# Mutating an antibody Fv against a Bacillota DUF1858 protein

The target is a DUF1858 domain-containing protein from Bacillota, possibly a single domain of it: MAKFTPQSLVEDILNNPEAVKVVESLVPGVSKNPMIKMVKKFTLEKLSSLPQANLPKEKLDRLLQELNDKVKD

The starting binder is an antibody Fv of 228 residues: VH: QVQLQQPGAELVKPGASVRLSCKASGYNFTKHFMYWVRQRPGQGLQSIGGIYALIEVTNFNERFKTKATLTVDKSSSIAYLQLNSLTSEDSAVYYCTRLEEGENSLVFGYWGQGTLVTVSA VL: DIQMTQTTSSLSASLGDRVTISCRASQDISNELNWYQQKPDGTVKLLIYYTNRLESGVSSRFSGSGSGTDYSLTIKNLEQEDIATYFCQQTYDEKLTFGGGTKLEIK

Folding the sequences together gives this model.
Amino acid sequence: MAKFTPQSLVEDILNNPEAVKVVESLVPGVSKNPMIKMVKKFTLEKLSSLPQANLPKEKLDRLLQELNDKVKD
Amino acid sequence: QVQLQQPGAELVKPGASVRLSCKASGYNFTKHFMYWVRQRPGQGLQSIGGIYALIEVTNFNERFKTKATLTVDKSSSIAYLQLNSLTSEDSAVYYCTRLEEGENSLVFGYWGQGTLVTVSA
Amino acid sequence: DIQMTQTTSSLSASLGDRVTISCRASQDISNELNWYQQKPDGTVKLLIYYTNRLESGVSSRFSGSGSGTDYSLTIKNLEQEDIATYFCQQTYDEKLTFGGGTKLEIK
Repeated sequence: MAKFTPQSLVEDILNNPEAVKVVESLVPGVSKNPMIKMVKKFTLEKLSSLPQANLPKEKLDRLLQELNDKVKD
Repeated sequence: QVQLQQPGAELVKPGASVRLSCKASGYNFTKHFMYWVRQRPGQGLQSIGGIYALIEVTNFNERFKTKATLTVDKSSSIAYLQLNSLTSEDSAVYYCTRLEEGENSLVFGYWGQGTLVTVSA
Repeated sequence: DIQMTQTTSSLSASLGDRVTISCRASQDISNELNWYQQKPDGTVKLLIYYTNRLESGVSSRFSGSGSGTDYSLTIKNLEQEDIATYFCQQTYDEKLTFGGGTKLEIK
């Protein structure tokens, strides 16, 4: 069972330092964007719908794959 | 020129509902959060919540989650705040305001003139 | 939840004075603090964001300072147009909470 899914919350990523490292490697600067605090209760799927997130479906799929590969339980 | 236009006043009876409007112009309405702020007589400003117009996703401050509903009409660039089951506690001025990014910050940069809602006692 | 406190609810001063309005957060908000002016007619505008950054078109008579939990707005050389209520706002979290406001009157 995958630890991270499109239904995972943004805050679940932000509260996991290993996950933040993975996100920053794929989407540099995203964790420091002032808008991130406005969307912390959004799912990753919802977040990818925002143009400012720079997280189209292709990037979202790759991010989830990397998260599940690199972030331990 | 960004403008947020609100009707000046609404008089409503206890127990009724009211839907307040905020007509936006001068920018791409769908690409921004629109926020609503309440000010009761003699009191300060309270953030109610906001809606991101393109995908209609909302944030609410907890105390307003059951009292208020946020919607938009994207084709007309109008944001709506609906208030339900009105009581005298809901008598207030209601502002719409656009959330913006500043340098490393968030701001309410543009404000409507406010709508005075009076719930008759 | 973060609480924003402006302990002085109203303040009276003379034209030409310098005044300071205080705002305290219930926790460290890392300088994510804005100031707004509400004129007597209800018009609201942003004055200062991120503690000390002056919004475009706002008089340099306004300045902000602070860090951690303690912040202030300073108005130099008071003018009649400064009659207003001043609100601080935290933007550290998504609640975007305002202080209770400080009403400024001129004698």

The site centres on the helical Met35 and Met38, bordered by Pro34, Lys37 and Lys40, and extends to Phe42, Leu50 and Gln52. Binder residues carry the prefix H: (heavy chain) or L: (light chain) and are numbered sequentially along each chain; unprefixed residues are the target's. All structures and binding effects are computed, not measured. Each trial mutates the best design so far, called the template, and is compared with it.

## CDR-L3 and CDR-H2

Trial 1 makes L:p.Tyr92Leu in CDR-L3, where the tyrosine only grazes Lys37. Introducing it leaves the predicted affinity essentially unchanged, and the template stays. Leucine is just as marginal a contact, suggesting that the ring contributes little.

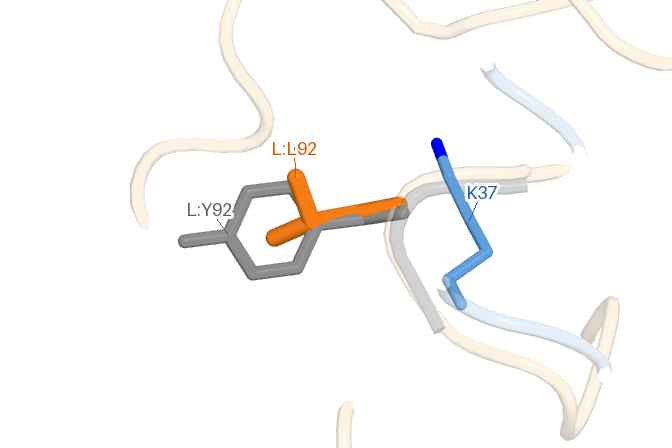
L:p.Tyr92Leu beside Lys37, with the old side chain gray, the new one orange and target residues blue. Each close-up shows one of several predicted models, with close polar atoms joined by dashes; only those that persist from model to model count as bonds in the text.

Trial 2, H:p.Val57Gln, replaces a CDR-H2 valine that packs against Phe42. This binder is a stronger predicted hit and becomes the template. Glutamine keeps the Phe42 contact and hydrogen-bonds to Lys46, probably because its longer chain carries a polar tip beyond the ring. Packing also appears between H:Lys31 and Gln52, H:Phe33 and Phe42, and H:Leu54 and Leu50.

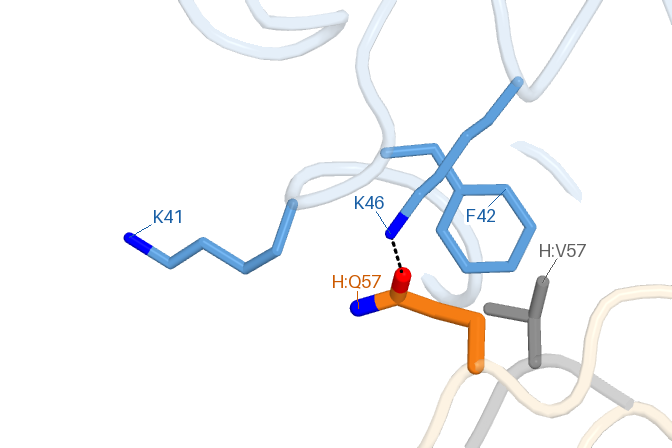
H:p.Val57Gln with Lys41, Phe42 and Lys46.

## The methionine patch and its lysine border

In trial 3, H:p.Phe33Asn removes a CDR-H1 ring lying against Met35, Met38 and Phe42. After this mutation, the predicted affinity is far lower, and the Fv cannot be placed reliably. A small amide is presumably a poor cover for three hydrophobic side chains.

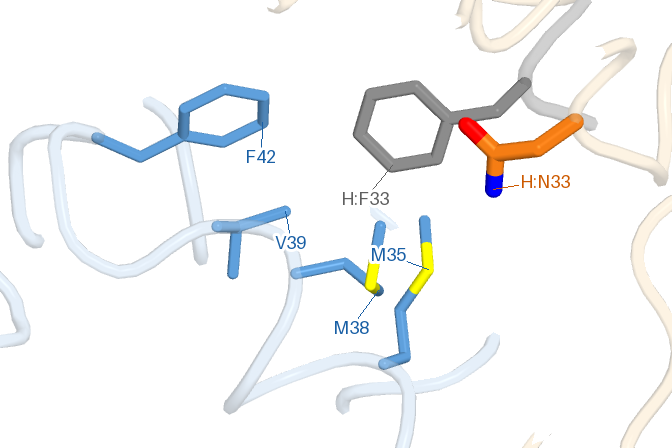
H:p.Phe33Asn with Met35, Met38, Val39 and Phe42.

Trial 4 makes H:p.Leu99Tyr in CDR-H3, where leucine rests on Met38. For this variant, the computed affinity declines sharply, and no dependable pose emerges. The space beside the methionine may be too tight for a rigid, hydroxyl-bearing ring.

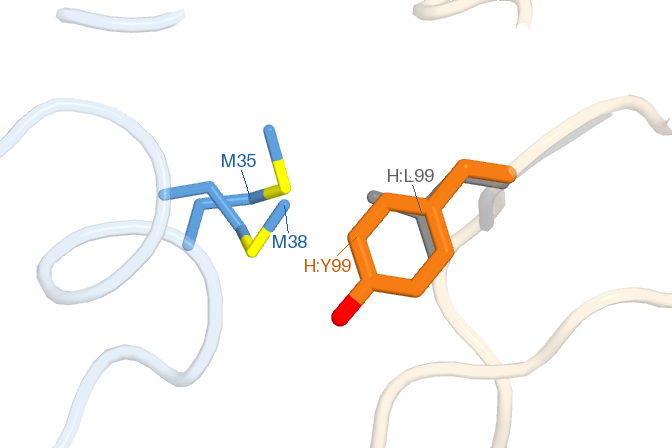
H:p.Leu99Tyr with Met35 and Met38.

Trial 5, L:p.Asp93Glu, lengthens a CDR-L3 acid that scarcely reaches Lys37. Introducing it has little effect on predicted affinity, so the template is retained. Glutamate also only brushes the lysine, and the extra reach yields no salt bridge.

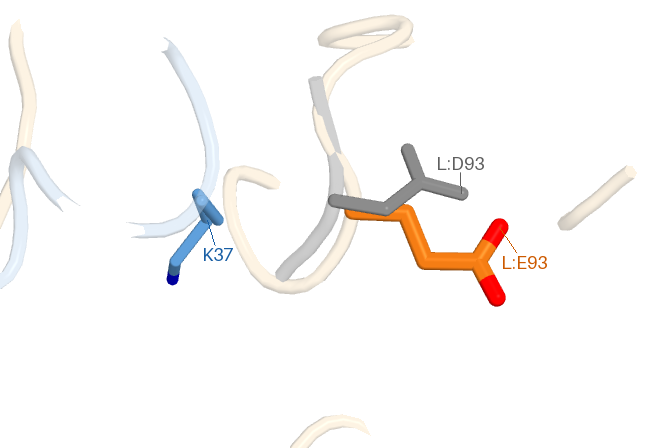
L:p.Asp93Glu beside Lys37.

In trial 6, H:p.Leu106Arg replaces the CDR-H3 leucine that spans Pro34, Met35, Lys37 and Met38. This binder is a far weaker predicted hit than the template, with no trustworthy binding geometry. A positive charge on a largely nonpolar surface, next to Lys37, is the likely difficulty.

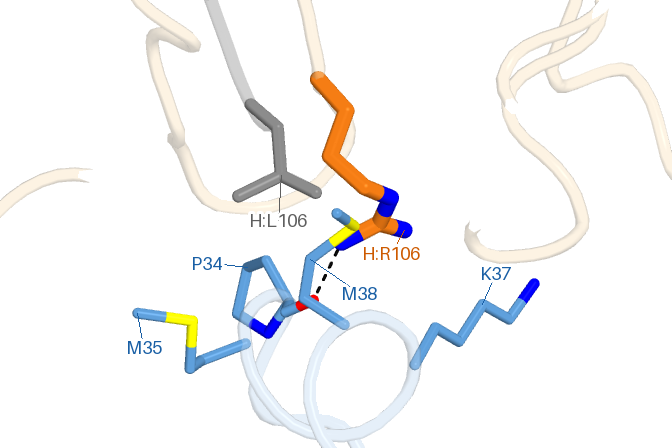
H:p.Leu106Arg with Pro34, Met35, Lys37 and Met38.

Trial 7, L:p.Glu94Asp, shortens a CDR-L3 residue that packs on Met38 and forms a salt bridge with Lys40. Afterwards the predicted affinity is about the same, and the mutation is not kept. Aspartate retains Met38 but loses the bridge. Elsewhere, H:Gln57 gains a hydrogen bond to the Lys41 backbone and H:Ile55 leaves Leu50. The bridge is either of modest value or offset by these shifts.

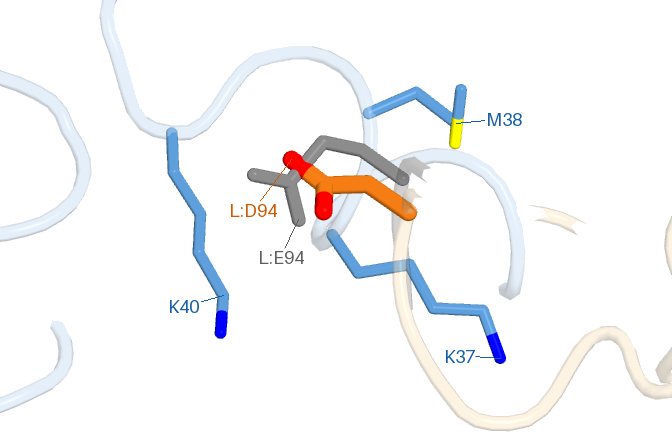
L:p.Glu94Asp with Lys37, Met38 and Lys40.

## The CDR loops from Pro34 to Gln52

Trial 8 makes H:p.Tyr52Val in CDR-H2, where tyrosine packs on Leu50 and hydrogen-bonds to Gln52. For this variant, the predicted affinity holds steady, and the template stands. Valine gives up both contacts and meets Phe42 instead, so one hydrophobic partner may substitute for another.

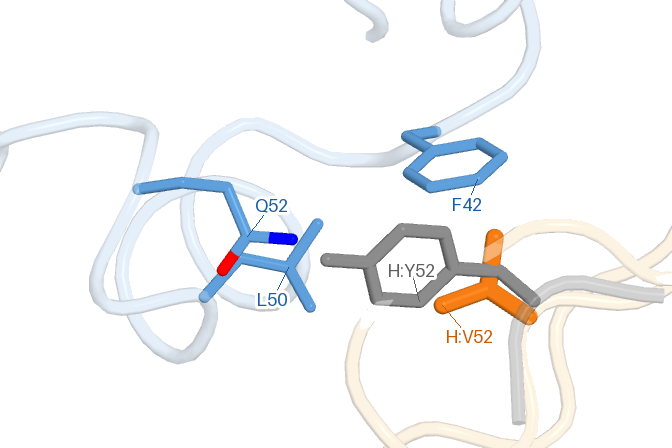
H:p.Tyr52Val with Phe42, Leu50 and Gln52.

Trial 9 combines H:p.Gln57Phe/p.Ser105Gly/p.Leu106Ile. The glutamine engages Phe42 and Lys46, the CDR-H3 serine skims Pro34, and the leucine covers Pro34, Met35, Lys37 and Met38. Introducing the three greatly decreases the predicted affinity. H:Phe57 packs on Lys41 and Phe42 without the Lys46 bond, H:Gly105 remains peripheral, and H:Ile106 misses Lys37. H:Lys31 also loses Gln52, and H:Phe33 loses Phe42. The cost cannot be assigned to one mutation.

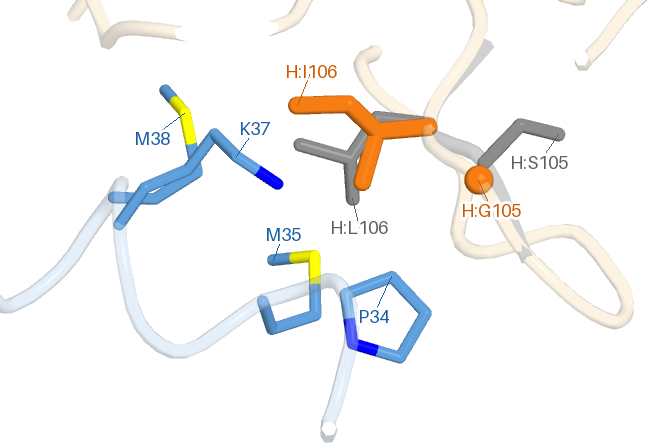
H:p.Leu106Ile and H:p.Ser105Gly with Pro34, Met35, Lys37 and Met38.

Trial 10, L:p.Tyr92Asn, returns to the tyrosine at the fringe of Lys37. This binder is a comparable predicted hit and does not replace the template. Asparagine makes equally slight contact, and the backbone hydrogen bond from L:Thr91 to Lys37 disappears without evident cost. Position 92 seems to accept aromatic, aliphatic and polar residues alike.

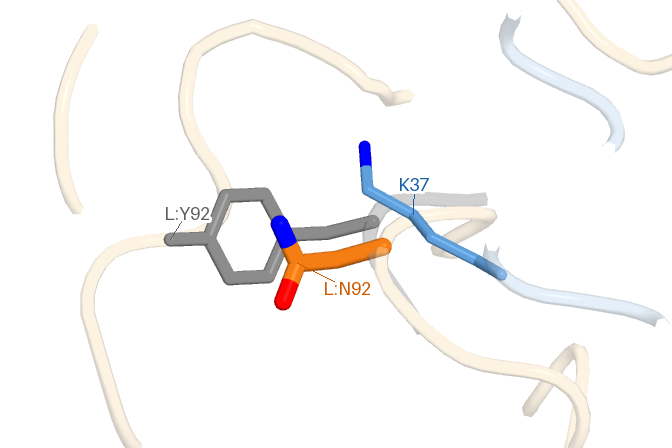
L:p.Tyr92Asn beside Lys37.

Trial 11 makes H:p.Phe33Asn/p.Asn59His/p.Glu101Asp. Besides the ring on Met35, Met38 and Phe42, it replaces a CDR-H2 asparagine bonded to the Met38 backbone and a CDR-H3 glutamate packed on Met35. After these mutations, the predicted affinity is far lower and the pose is uncertain. H:p.Phe33Asn does this alone, so little can be learned about its companions.

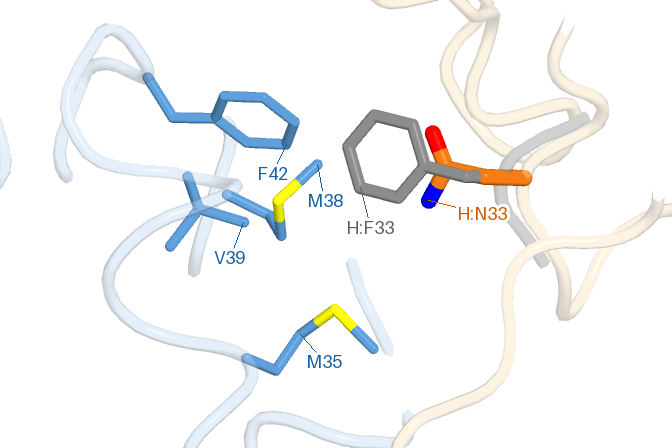
H:p.Phe33Asn, with the variant laid onto the template's pose, beside Met35, Met38, Val39 and Phe42.

Trial 12 is H:p.Ile55Lys/p.Glu101Gly/p.Leu106Val. The CDR-H2 isoleucine touches Phe42, Lys46 and Leu50, the glutamate Met35, and the leucine its patch from Pro34 to Met38. For this variant, the predicted affinity declines. H:Lys55 loses Phe42, H:Gly101 hardly reaches Met35, and H:Val106 loses Lys37. H:Phe33 gains Val39, while L:Thr91 drops its bond to Lys37. Thinner packing and a new positive charge beside Lys46 could both contribute.

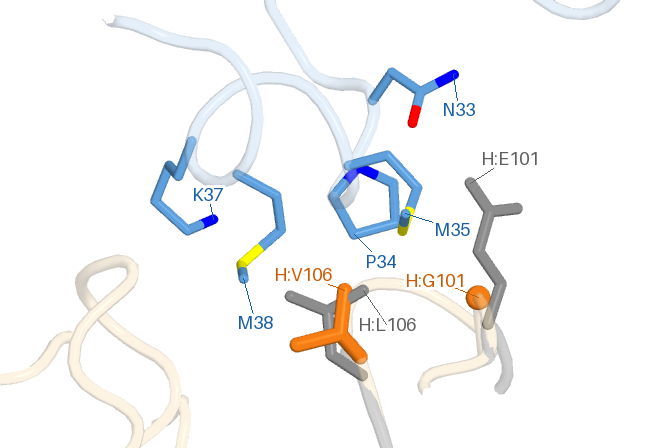
H:p.Leu106Val and H:p.Glu101Gly with Asn33, Pro34, Met35, Lys37 and Met38.

Trial 13 joins H:p.Glu101Asp/p.Leu106Tyr with L:p.Thr91Trp, altering two CDR-H3 residues that lie on Met35 and the CDR-L3 threonine whose backbone bonds to Lys37. Introducing them markedly decreases the predicted affinity. H:Tyr106 keeps Pro34 and both methionines and bonds to the Met35 backbone, but misses Lys37. H:Asp101 has no stable contact, and L:Trp91 merely grazes Pro34 and Lys37. H:Phe33 loses Met35 and H:Lys31 stops packing on Gln52, hinting that two new rings unseat the Fv.

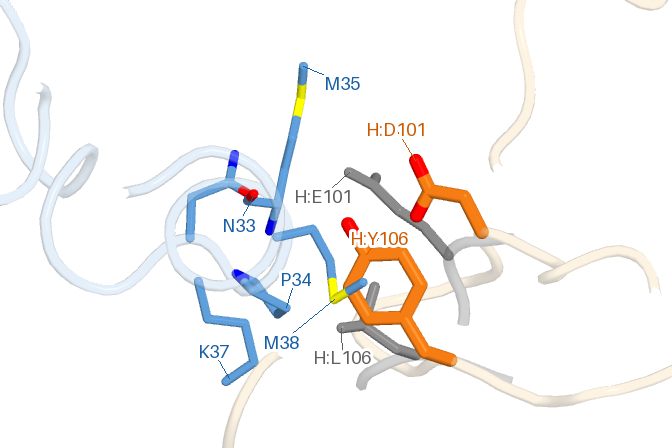
H:p.Leu106Tyr and H:p.Glu101Asp with Asn33, Pro34, Met35, Lys37 and Met38.

Trial 14, H:p.Tyr52Phe/p.Leu54Phe/p.Gln57Arg, changes three CDR-H2 residues. Tyrosine and leucine pack on Leu50, tyrosine bonds to Gln52, and glutamine engages Phe42 and Lys46. This binder is a far weaker predicted hit. Both phenylalanines meet Leu50, and H:Phe52 and H:Arg57 touch Phe42, but both hydrogen bonds vanish. So does the packing of H:Lys31 on Gln52 and of H:Ile55 on Leu50. Since trial 8 tolerates losing the tyrosine's bond, arginine near Lys46 is a plausible, though unisolated, cause.

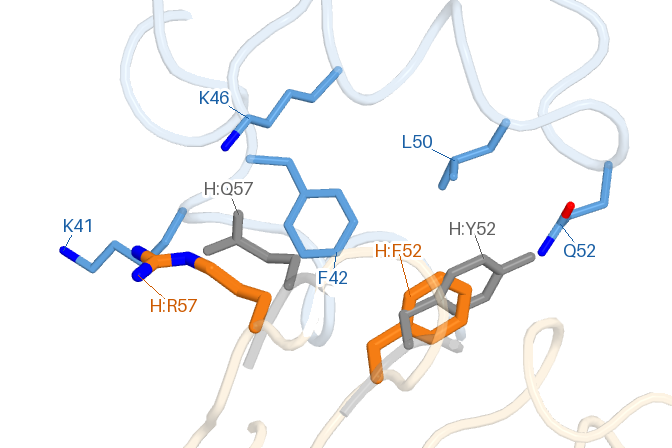
H:p.Tyr52Phe and H:p.Gln57Arg with Lys41, Phe42, Lys46, Leu50 and Gln52.

Trial 15 makes H:p.Leu106His alone, at the leucine covering Pro34, Met35, Lys37 and Met38. After this mutation, the predicted affinity is much lower. Histidine keeps only Pro34 and Met38. Although L:Glu32 gains packing on Lys37, H:Glu101 loses Met35 and H:Lys31 loses Gln52. Together with the other replacements here, this suggests a need for both leucine's shape and its nonpolar character.

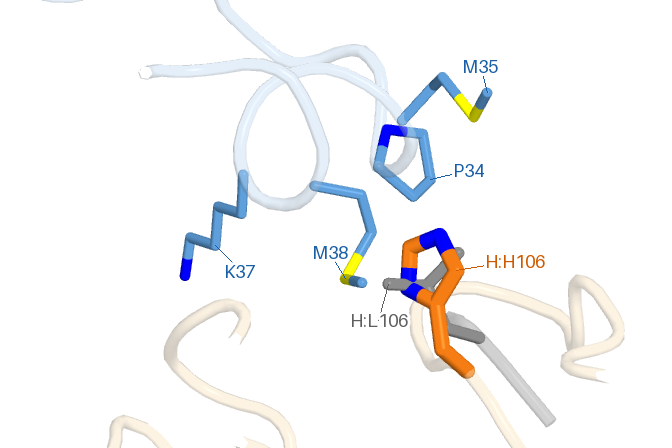
H:p.Leu106His with Pro34, Met35, Lys37 and Met38.

## CDR-H1, CDR-H2 and the surface beyond Phe42

Trial 16, H:p.Ile55Val, trims one carbon from the residue touching Phe42, Lys46 and Leu50. For this variant, the predicted affinity improves, and it becomes the template. Valine retains Phe42 and Lys46 but releases Leu50. The contacts do not explain the gain, although a smaller nonpolar residue may let the loop settle more easily.

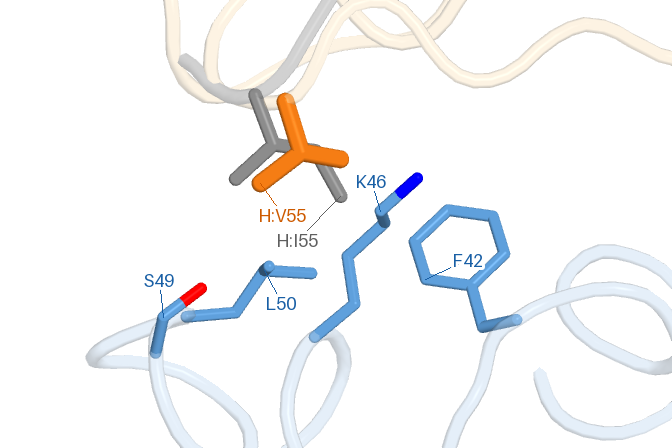
H:p.Ile55Val with Phe42, Lys46, Ser49 and Leu50.

Trial 17 combines H:p.Lys31Asn/p.Leu54Arg with L:p.Asp93Ser. The CDR-H1 lysine bonds to Gln52 through its backbone, the leucine now only skirts Ser49, Leu50 and Pro51, and the aspartate grazes Lys37. Introducing them increases the predicted affinity, and all three enter the template. H:Asn31 preserves the backbone bond, H:Arg54 packs on Pro51, and L:Ser93 stays marginal. H:Gln57 adds a bond to the Lys41 backbone. The new contacts may help, but no mutation can be credited individually.

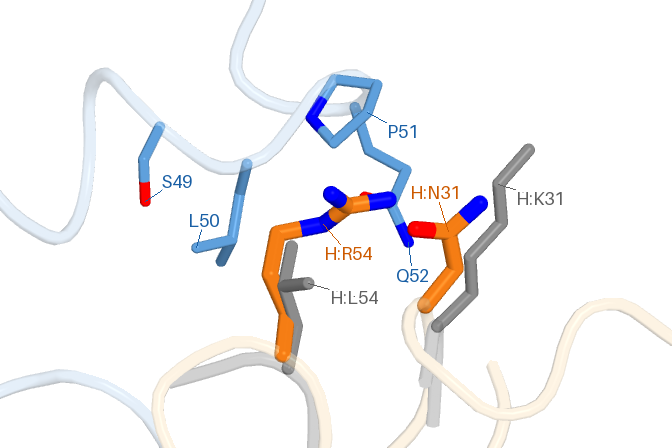
H:p.Lys31Asn and H:p.Leu54Arg with Ser49, Leu50, Pro51 and Gln52.

Trial 18 joins H:p.Asn31Arg/p.Phe33Gln with L:p.Glu32Asp. The asparagine's backbone bonds to Gln52, the ring covers Met35, Met38, Val39 and Phe42, and the CDR-L1 glutamate forms a salt bridge with Lys37. This binder is a far weaker predicted hit, without a credible pose. Another amide at H:33 is the natural suspect given trial 3, though the other mutations may add to the loss.

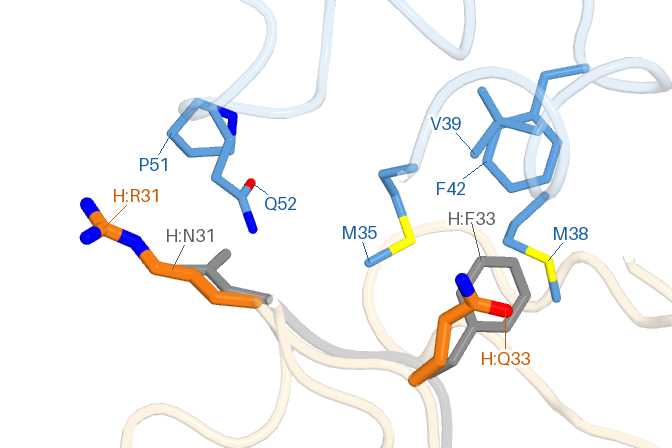
H:p.Phe33Gln and H:p.Asn31Arg, with the variant laid onto the template's pose, beside Met35, Met38, Val39, Phe42, Pro51 and Gln52.

## The interface as a whole

The best design is that of trial 17, carrying H:p.Lys31Asn/p.Leu54Arg/p.Ile55Val/p.Val57Gln and L:p.Asp93Ser. Its interface is confidently modelled, and it is predicted to bind far better than the starting Fv.

Its sequence is: VH: QVQLQQPGAELVKPGASVRLSCKASGYNFTNHFMYWVRQRPGQGLQSIGGIYARVEQTNFNERFKTKATLTVDKSSSIAYLQLNSLTSEDSAVYYCTRLEEGENSLVFGYWGQGTLVTVSA VL: DIQMTQTTSSLSASLGDRVTISCRASQDISNELNWYQQKPDGTVKLLIYYTNRLESGVSSRFSGSGSGTDYSLTIKNLEQEDIATYFCQQTYSEKLTFGGGTKLEIK

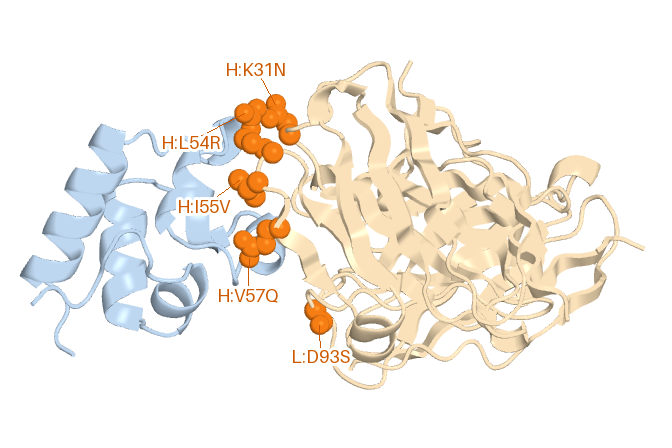
The final complex, with the target pale blue, the binder pale orange and the side chains that differ from the start as orange spheres.

The predictions favor a closely fitted hydrophobic cover over Met35 and Met38, made of phenylalanine at H:33 and leucines at H:99 and H:106. H:Tyr35, H:Glu101 and L:Leu96 add packing, and H:Asn59 bonds to the Met38 backbone, though none of these four is tested alone.

Around Phe42 and Lys46, they favor a compact nonpolar valine at H:55 and glutamine at H:57, which both packs and hydrogen-bonds. Arginine at H:54 suits Pro51, with the caveat that it arrives alongside other mutations. The acids L:Glu32 and L:Glu94 pair with Lys37 and Lys40, although the second bridge appears dispensable. H:52, L:92 and L:93 offer some freedom.

The predictions argue against small amides at H:33, tyrosine at H:99, and charged or polar rings and chains at H:106. Less certainly, they also disfavor other shapes at H:106 and positive charges facing Lys46.